Researcher: A lone arginine sits among acidic residues at this site on a DUF2442 domain-containing protein from Alphaproteobacteria.

The target sequence is: MSISAESVRFDQDQMWVSLSDGRVLGVPLAWFPRLMGASQAEREAVEISAFGLHWEGLDEDVSVAGLLSGRGDAGGIGGEAA

The starting antibody Fv is: VH: QVQLQESGPGLVEPSGTLSLTCAVSGGSISSNYRETWVRQTPGTGLEWIGEIYYRGSTKYNPSLKSRVTISVDKSKNQFSLKLSSVIAADTAAYYCARRERFTYGYQYWGQGTLVTVSS VL: DIQMTQSPSSLSASVGDRVSITCRASQNVYNYLNWYQQKPGKAPKLLINAASSLESGVPSRVSGSGSGTDFTLTISSLQSEDFATYYCQQTFKTPKTFGQGTKVEIK

Modeller: All structures and outcomes here are computed predictions, not measurements, and real binding may differ. HC and LC mark the antibody's heavy and light chains, each numbered sequentially. The parent is the best design so far.

Researcher: What do HC N32L and HC F102V do?

Modeller: They are predicted to weaken binding. HC F102, in CDR-H3, lies against target F51, H54, D61, V62 and S63, whereas valine keeps only D61. The new CDR-H1 leucine reaches target F51, apparently without making up for the ring.

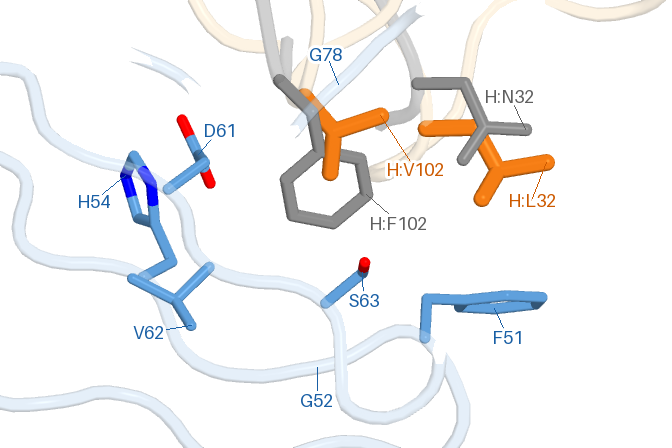
HC F102V and N32L near target F51, H54 and D61, with old side chains gray, new ones orange and target residues blue. Dashes in these pictures mark polar contacts in a single prediction; the text counts only contacts that most of the models share.

Researcher: And HC R55W with LC T91R, F92Y and K96R?

Modeller: That mutant is a poorer predicted binder. The tryptophan meets target H54, but the antibody shifts and CDR-H3 loses that histidine. LC R91, in CDR-L3, pairs with target D59 yet approaches the lone arginine, target R34, which may repel it.

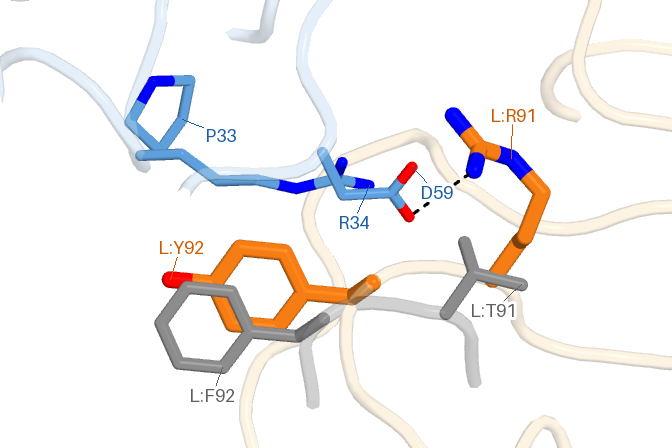
LC T91R and F92Y beside target P33, R34 and D59.

Researcher: What about HC Y104L and LC S52T?

Modeller: Predicted binding is essentially unchanged, so the parent stays. The pose moves, and leucine gives up the tyrosine's hydrogen bonds to target E60 and the G75 backbone, suggesting they are dispensable. LC position 52 makes no lasting contact either way.

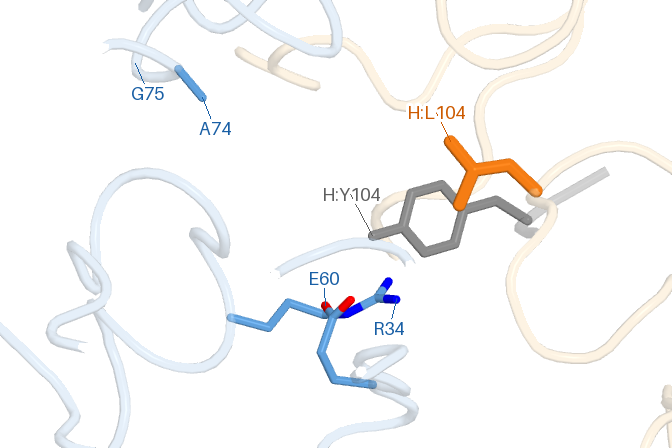
HC Y104L near target R34, E60 and G75.

Researcher: How do LC Y32L and T91I fare?

Modeller: They are expected to hurt. Leucine in CDR-L1 still rests on target P33 and R34 but has no hydroxyl to bond with E60. Isoleucine keeps the backbone hydrogen bond to target R34. The pose also shifts, bringing HC R99 near that arginine's like charge.

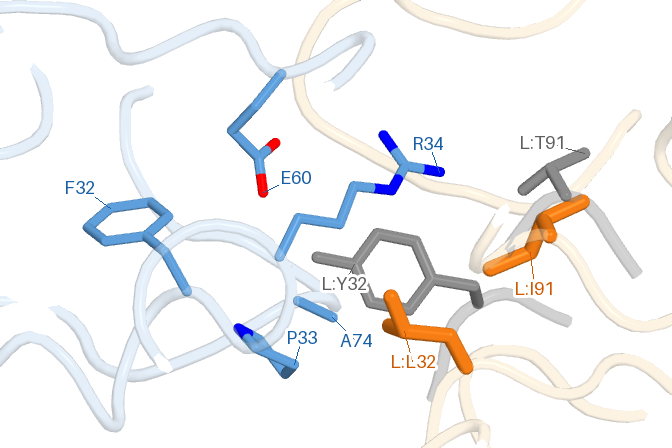
LC Y32L and T91I with target P33, R34 and E60.

Researcher: What follows from HC S57T and T103S?

Modeller: The pair is predicted to strengthen binding, and this mutant becomes the parent. HC T57, in CDR-H2, keeps the hydrogen bond to target E56 and adds packing, plausibly through its extra methyl group. HC position 103 has no stable contact, though an indirect contribution remains possible.

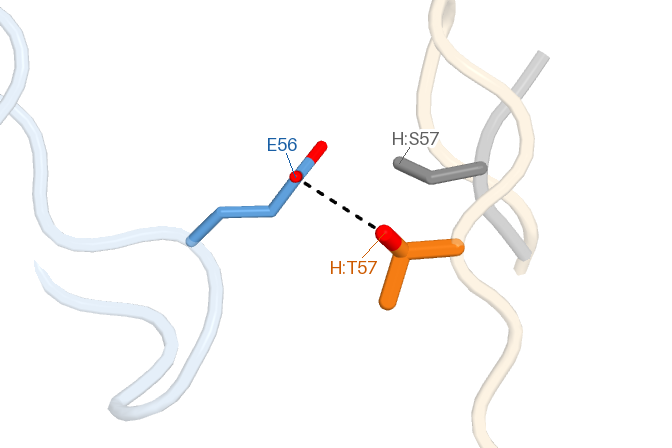
HC S57T beside target E56.

Researcher: Consider HC F102R with LC Y30Q, N31E and A50W.

Modeller: This is a far poorer predicted binder. In the parent, HC F102 covers the patch around target V62, LC Y30 touches target P33, and LC A50 touches target I77. The mutant cannot be placed reliably, so blaming the lost aromatic rings is only an inference.

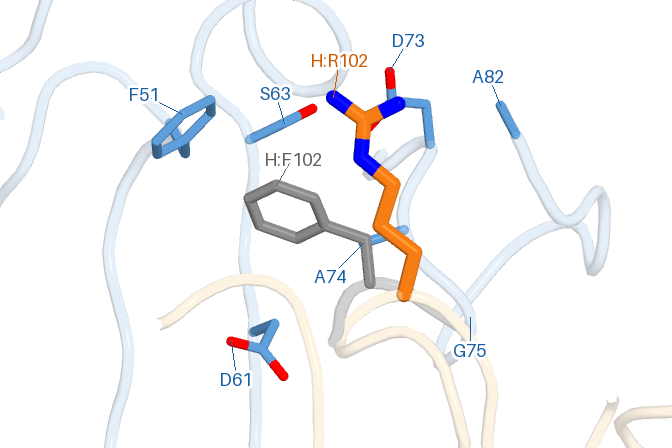
HC F102R with target F51, D61 and S63.

Researcher: What of HC N32D, R55K, T57S and S103D?

Modeller: Together they are predicted to weaken binding. Lysine preserves the salt bridge to target E47 and serine the bond to E56, but CDR-H3 loses packing on target H54 and a bond to E60. Neither aspartate finds a partner, and extra negative charge may suit this acidic surface poorly.

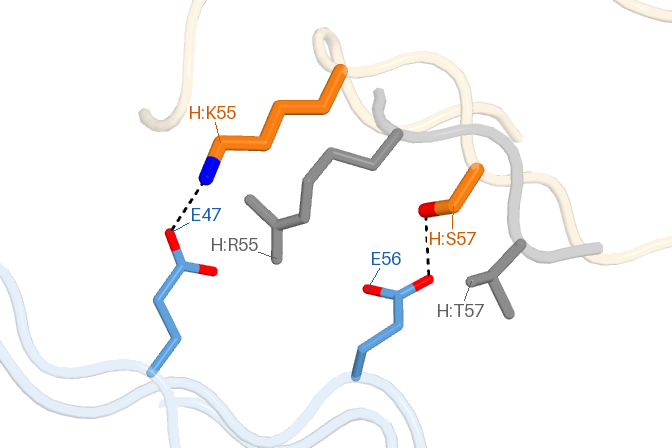
HC R55K and T57S near target E47 and E56.

Researcher: And HC F102M with LC Y30I?

Modeller: They are expected to hurt badly. Both remain hydrophobic, but the rings that lie on target F51 and P33 in the parent are gone. Hydrophobicity alone seems insufficient, although no trustworthy arrangement emerges to show new contacts.

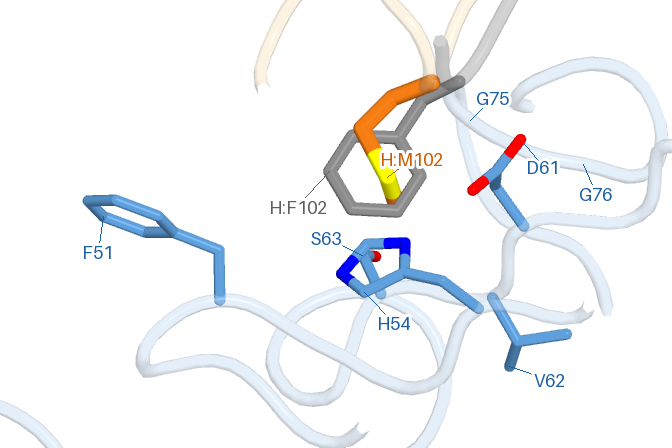
HC F102M with target F51, H54 and V62.

Researcher: What happens with HC R34N and R101Q?

Modeller: Expected binding stays about level, and neither mutation is kept. HC position 34, in CDR-H1, loses its salt bridge to target D61. Glutamine hydrogen-bonds to target H54, where arginine bonds to S49. These two charges appear replaceable here.

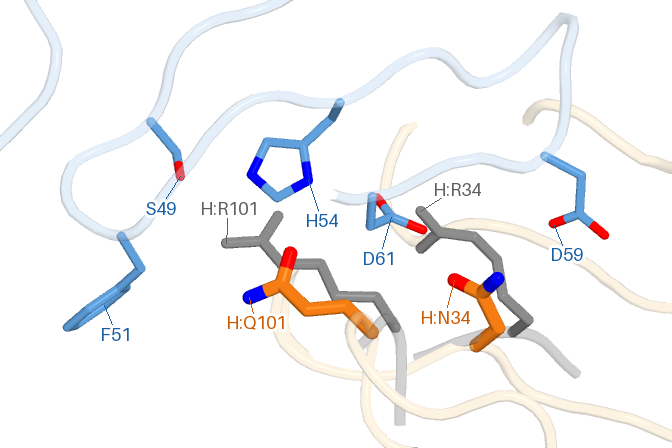
HC R101Q and R34N near target S49, H54 and D61.

Researcher: How about HC F102W and LC N31H?

Modeller: The mutant is a poorer predicted binder. Tryptophan keeps the phenylalanine's packing partners and adds target G52, while histidine reaches target P33. A backbone hydrogen bond to target G78 disappears, but otherwise the contacts do not explain the decline.

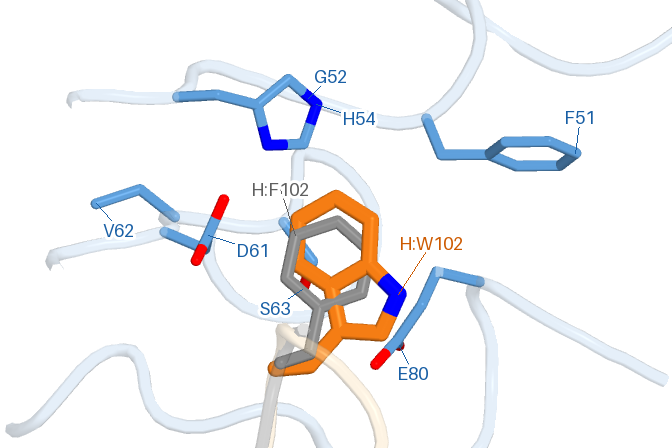
HC F102W against target F51, G52, H54 and D61.

Researcher: What do HC E100N and LC K96R give?

Modeller: They are predicted to weaken binding. Asparagine gains contact with target A81. LC R96 retains the lysine's salt bridge to target D59 but comes close to target R34, so repulsion may outweigh that gain.

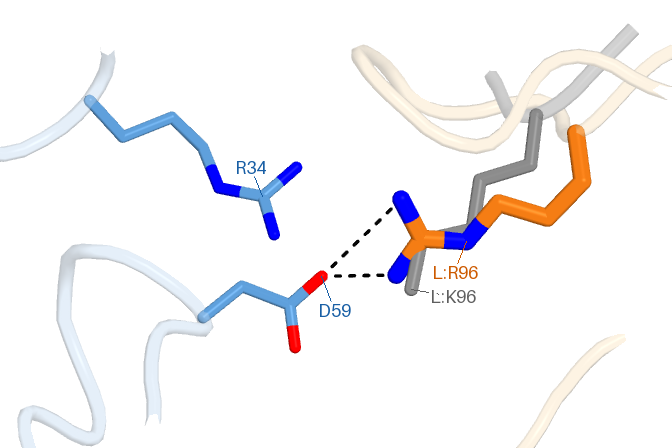
LC K96R with target R34 and D59.

Researcher: And HC T57R with F102G?

Modeller: That is a much poorer predicted binder. Arginine still touches target E56 but loses the threonine's hydrogen bond. Glycine, lacking a side chain, only grazes the target, and the antibody moves, probably because the phenylalanine's broad packing is gone.

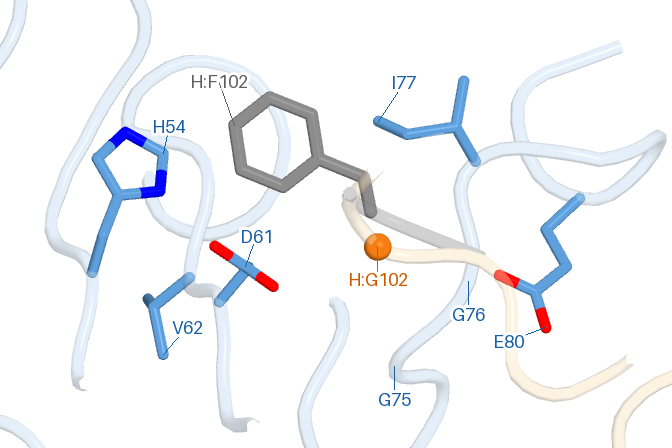
HC F102G near target H54, D61 and V62.

Researcher: Take HC E51Y and Y104S with LC N49Q and F92A.

Modeller: These are expected to hurt. HC Y51 settles against target D59, which exchanges its salt bridge with LC K96 for one with HC R34. Serine loses the bond to target E60, and alanine surrenders most of LC F92's hold on target R34. LC position 49, in the framework, remains without a steady partner.

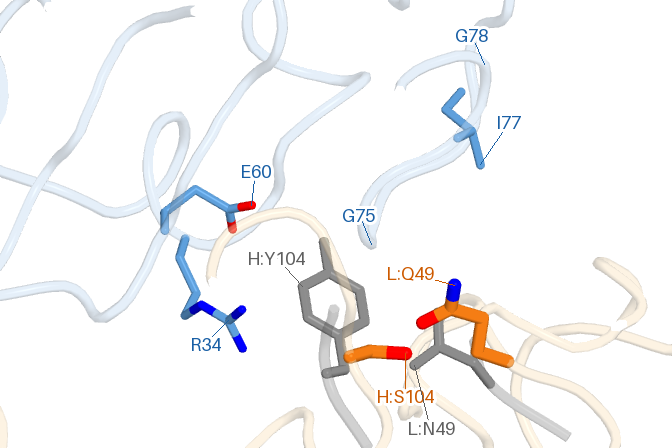
HC Y104S and LC N49Q near target R34, E60 and G75.

Researcher: What about HC K59R and LC N31H?

Modeller: This is a better predicted binder and becomes the parent. Both old side chains only brush the target. HC R59 now lies against target D59 and bonds to the E56 backbone, while LC H31 contacts target P33 and G75 and bonds to the A74 backbone. The same histidine accompanies HC F102W in a poorer mutant, so it does not guarantee a gain.

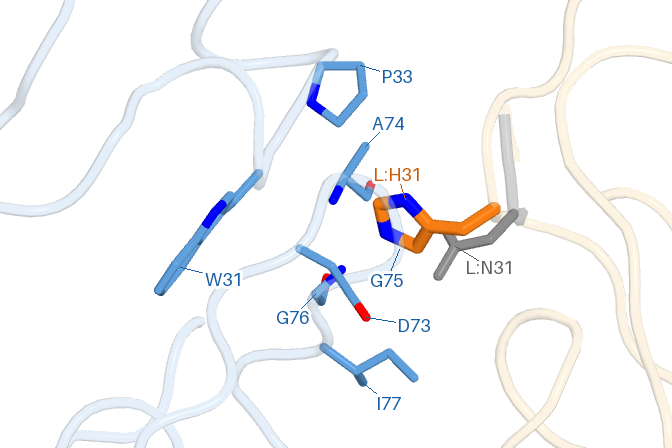
LC N31H beside target P33, A74 and G75.

Researcher: How do HC R99D and LC Y30F compare?

Modeller: They are predicted to weaken binding sharply. Reversing the CDR-H3 charge removes a salt bridge to target D59, a likely cost on an acidic surface. Phenylalanine still covers target P33, but the missing hydroxyl could matter too.

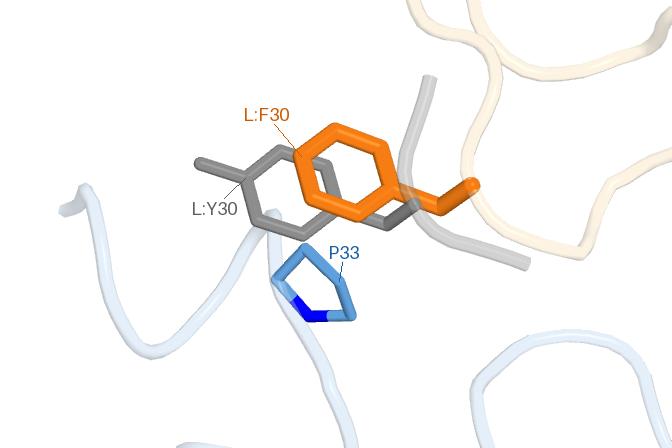
LC Y30F against target P33.

Researcher: And HC Y53R, R59K and F102T with LC F92Y?

Modeller: The combination is expected to hurt greatly. HC R53 forms salt bridges with target E56 and D59, but lysine scarcely reaches D59, threonine loses most of the ring's partners, and LC Y92 no longer packs against target R34. The pose changes, and new charge pairs apparently cannot replace the lost contacts.

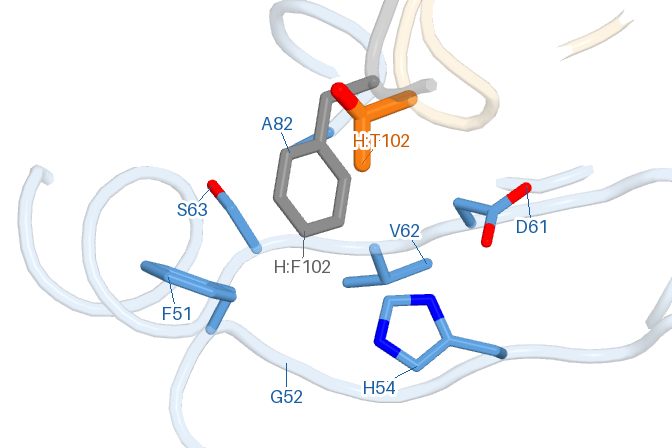
HC F102T with target F51, D61 and A82.

Researcher: What comes of HC E51D, T57N and Y104L with LC H31Y?

Modeller: They are predicted to strengthen binding and are carried forward. LC Y31 keeps target P33, trading A74 and G75 for packing on D73 and a bond to the W31 backbone. The shorter HC D51 no longer crowds target D59, perhaps easing repulsion. Asparagine and leucine lose hydrogen bonds to target E56 and E60 respectively, but in the shifted pose HC R34 and R59 form salt bridges with target E56. No single mutation can take the credit.

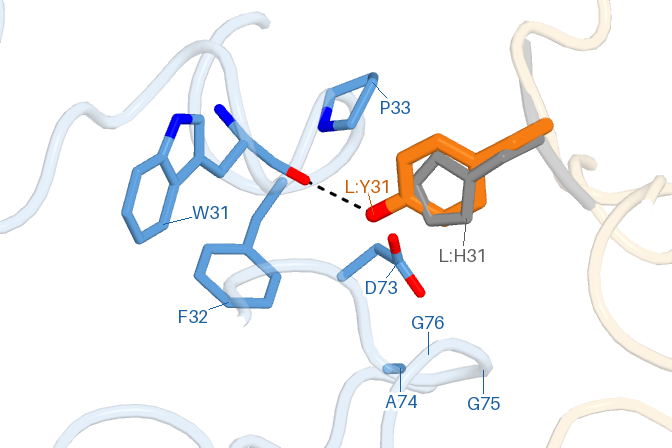
LC H31Y near target W31, P33 and D73.

Researcher: What about LC Y30L and N49Q?

Modeller: That mutant is a far poorer predicted binder. Leucine still touches target P33 and glutamine has no lasting contact, but LC Y31 loses its bond to target W31. The tyrosine at LC position 30 may help position its neighbour, though the contacts hardly explain so large a drop.

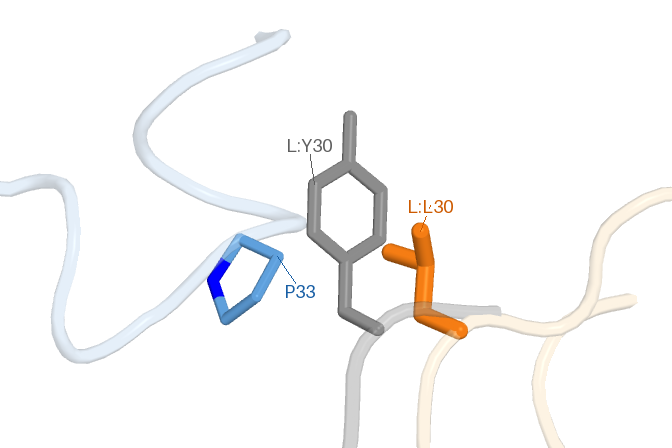
LC Y30L beside target P33.

Researcher: Which design is best overall?

Modeller: The one carrying HC E51D, S57N, K59R, T103S and Y104L with LC N31Y, relative to the start. It is a far better predicted binder, with a confidently modelled interface.

Its sequence is: VH: QVQLQESGPGLVEPSGTLSLTCAVSGGSISSNYRETWVRQTPGTGLEWIGDIYYRGNTRYNPSLKSRVTISVDKSKNQFSLKLSSVIAADTAAYYCARRERFSLGYQYWGQGTLVTVSS VL: DIQMTQSPSSLSASVGDRVSITCRASQNVYYYLNWYQQKPGKAPKLLINAASSLESGVPSRVSGSGSGTDFTLTISSLQSEDFATYYCQQTFKTPKTFGQGTKVEIK

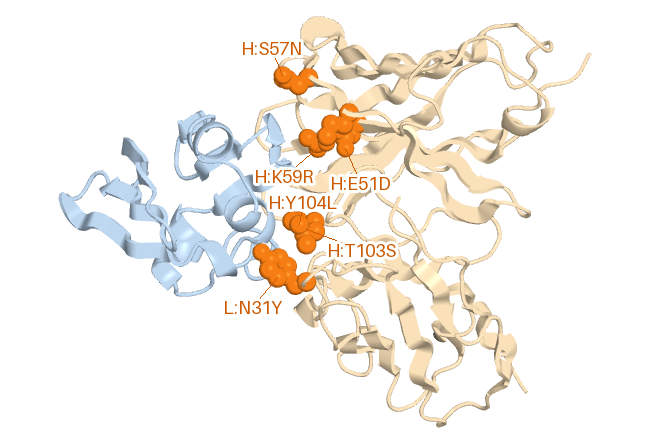
The final complex, target pale blue and binder pale orange, with side chains that differ from the start as orange spheres.

Researcher: What does this target want from a binder?

Modeller: The predictions favor positive side chains facing its acids: HC R55 at target E47, HC R34 and R59 at target E56, HC R99 and LC K96 at target D59, and HC R101 at target D61. They also favor aromatic packing, with HC F102 across target G52 and D61 to S63, and LC Y30, Y31, Y32 and F92 around target P33 and R34. Small polar residues suit HC position 57, and HC position 104 needs no ring.

Every mutant replacing HC F102 or LC Y30 fares worse, even with another aromatic, although none changes either alone. The predictions therefore favor keeping both, and avoiding added acids near the acidic patch or arginines at LC positions 91 and 96, beside target R34.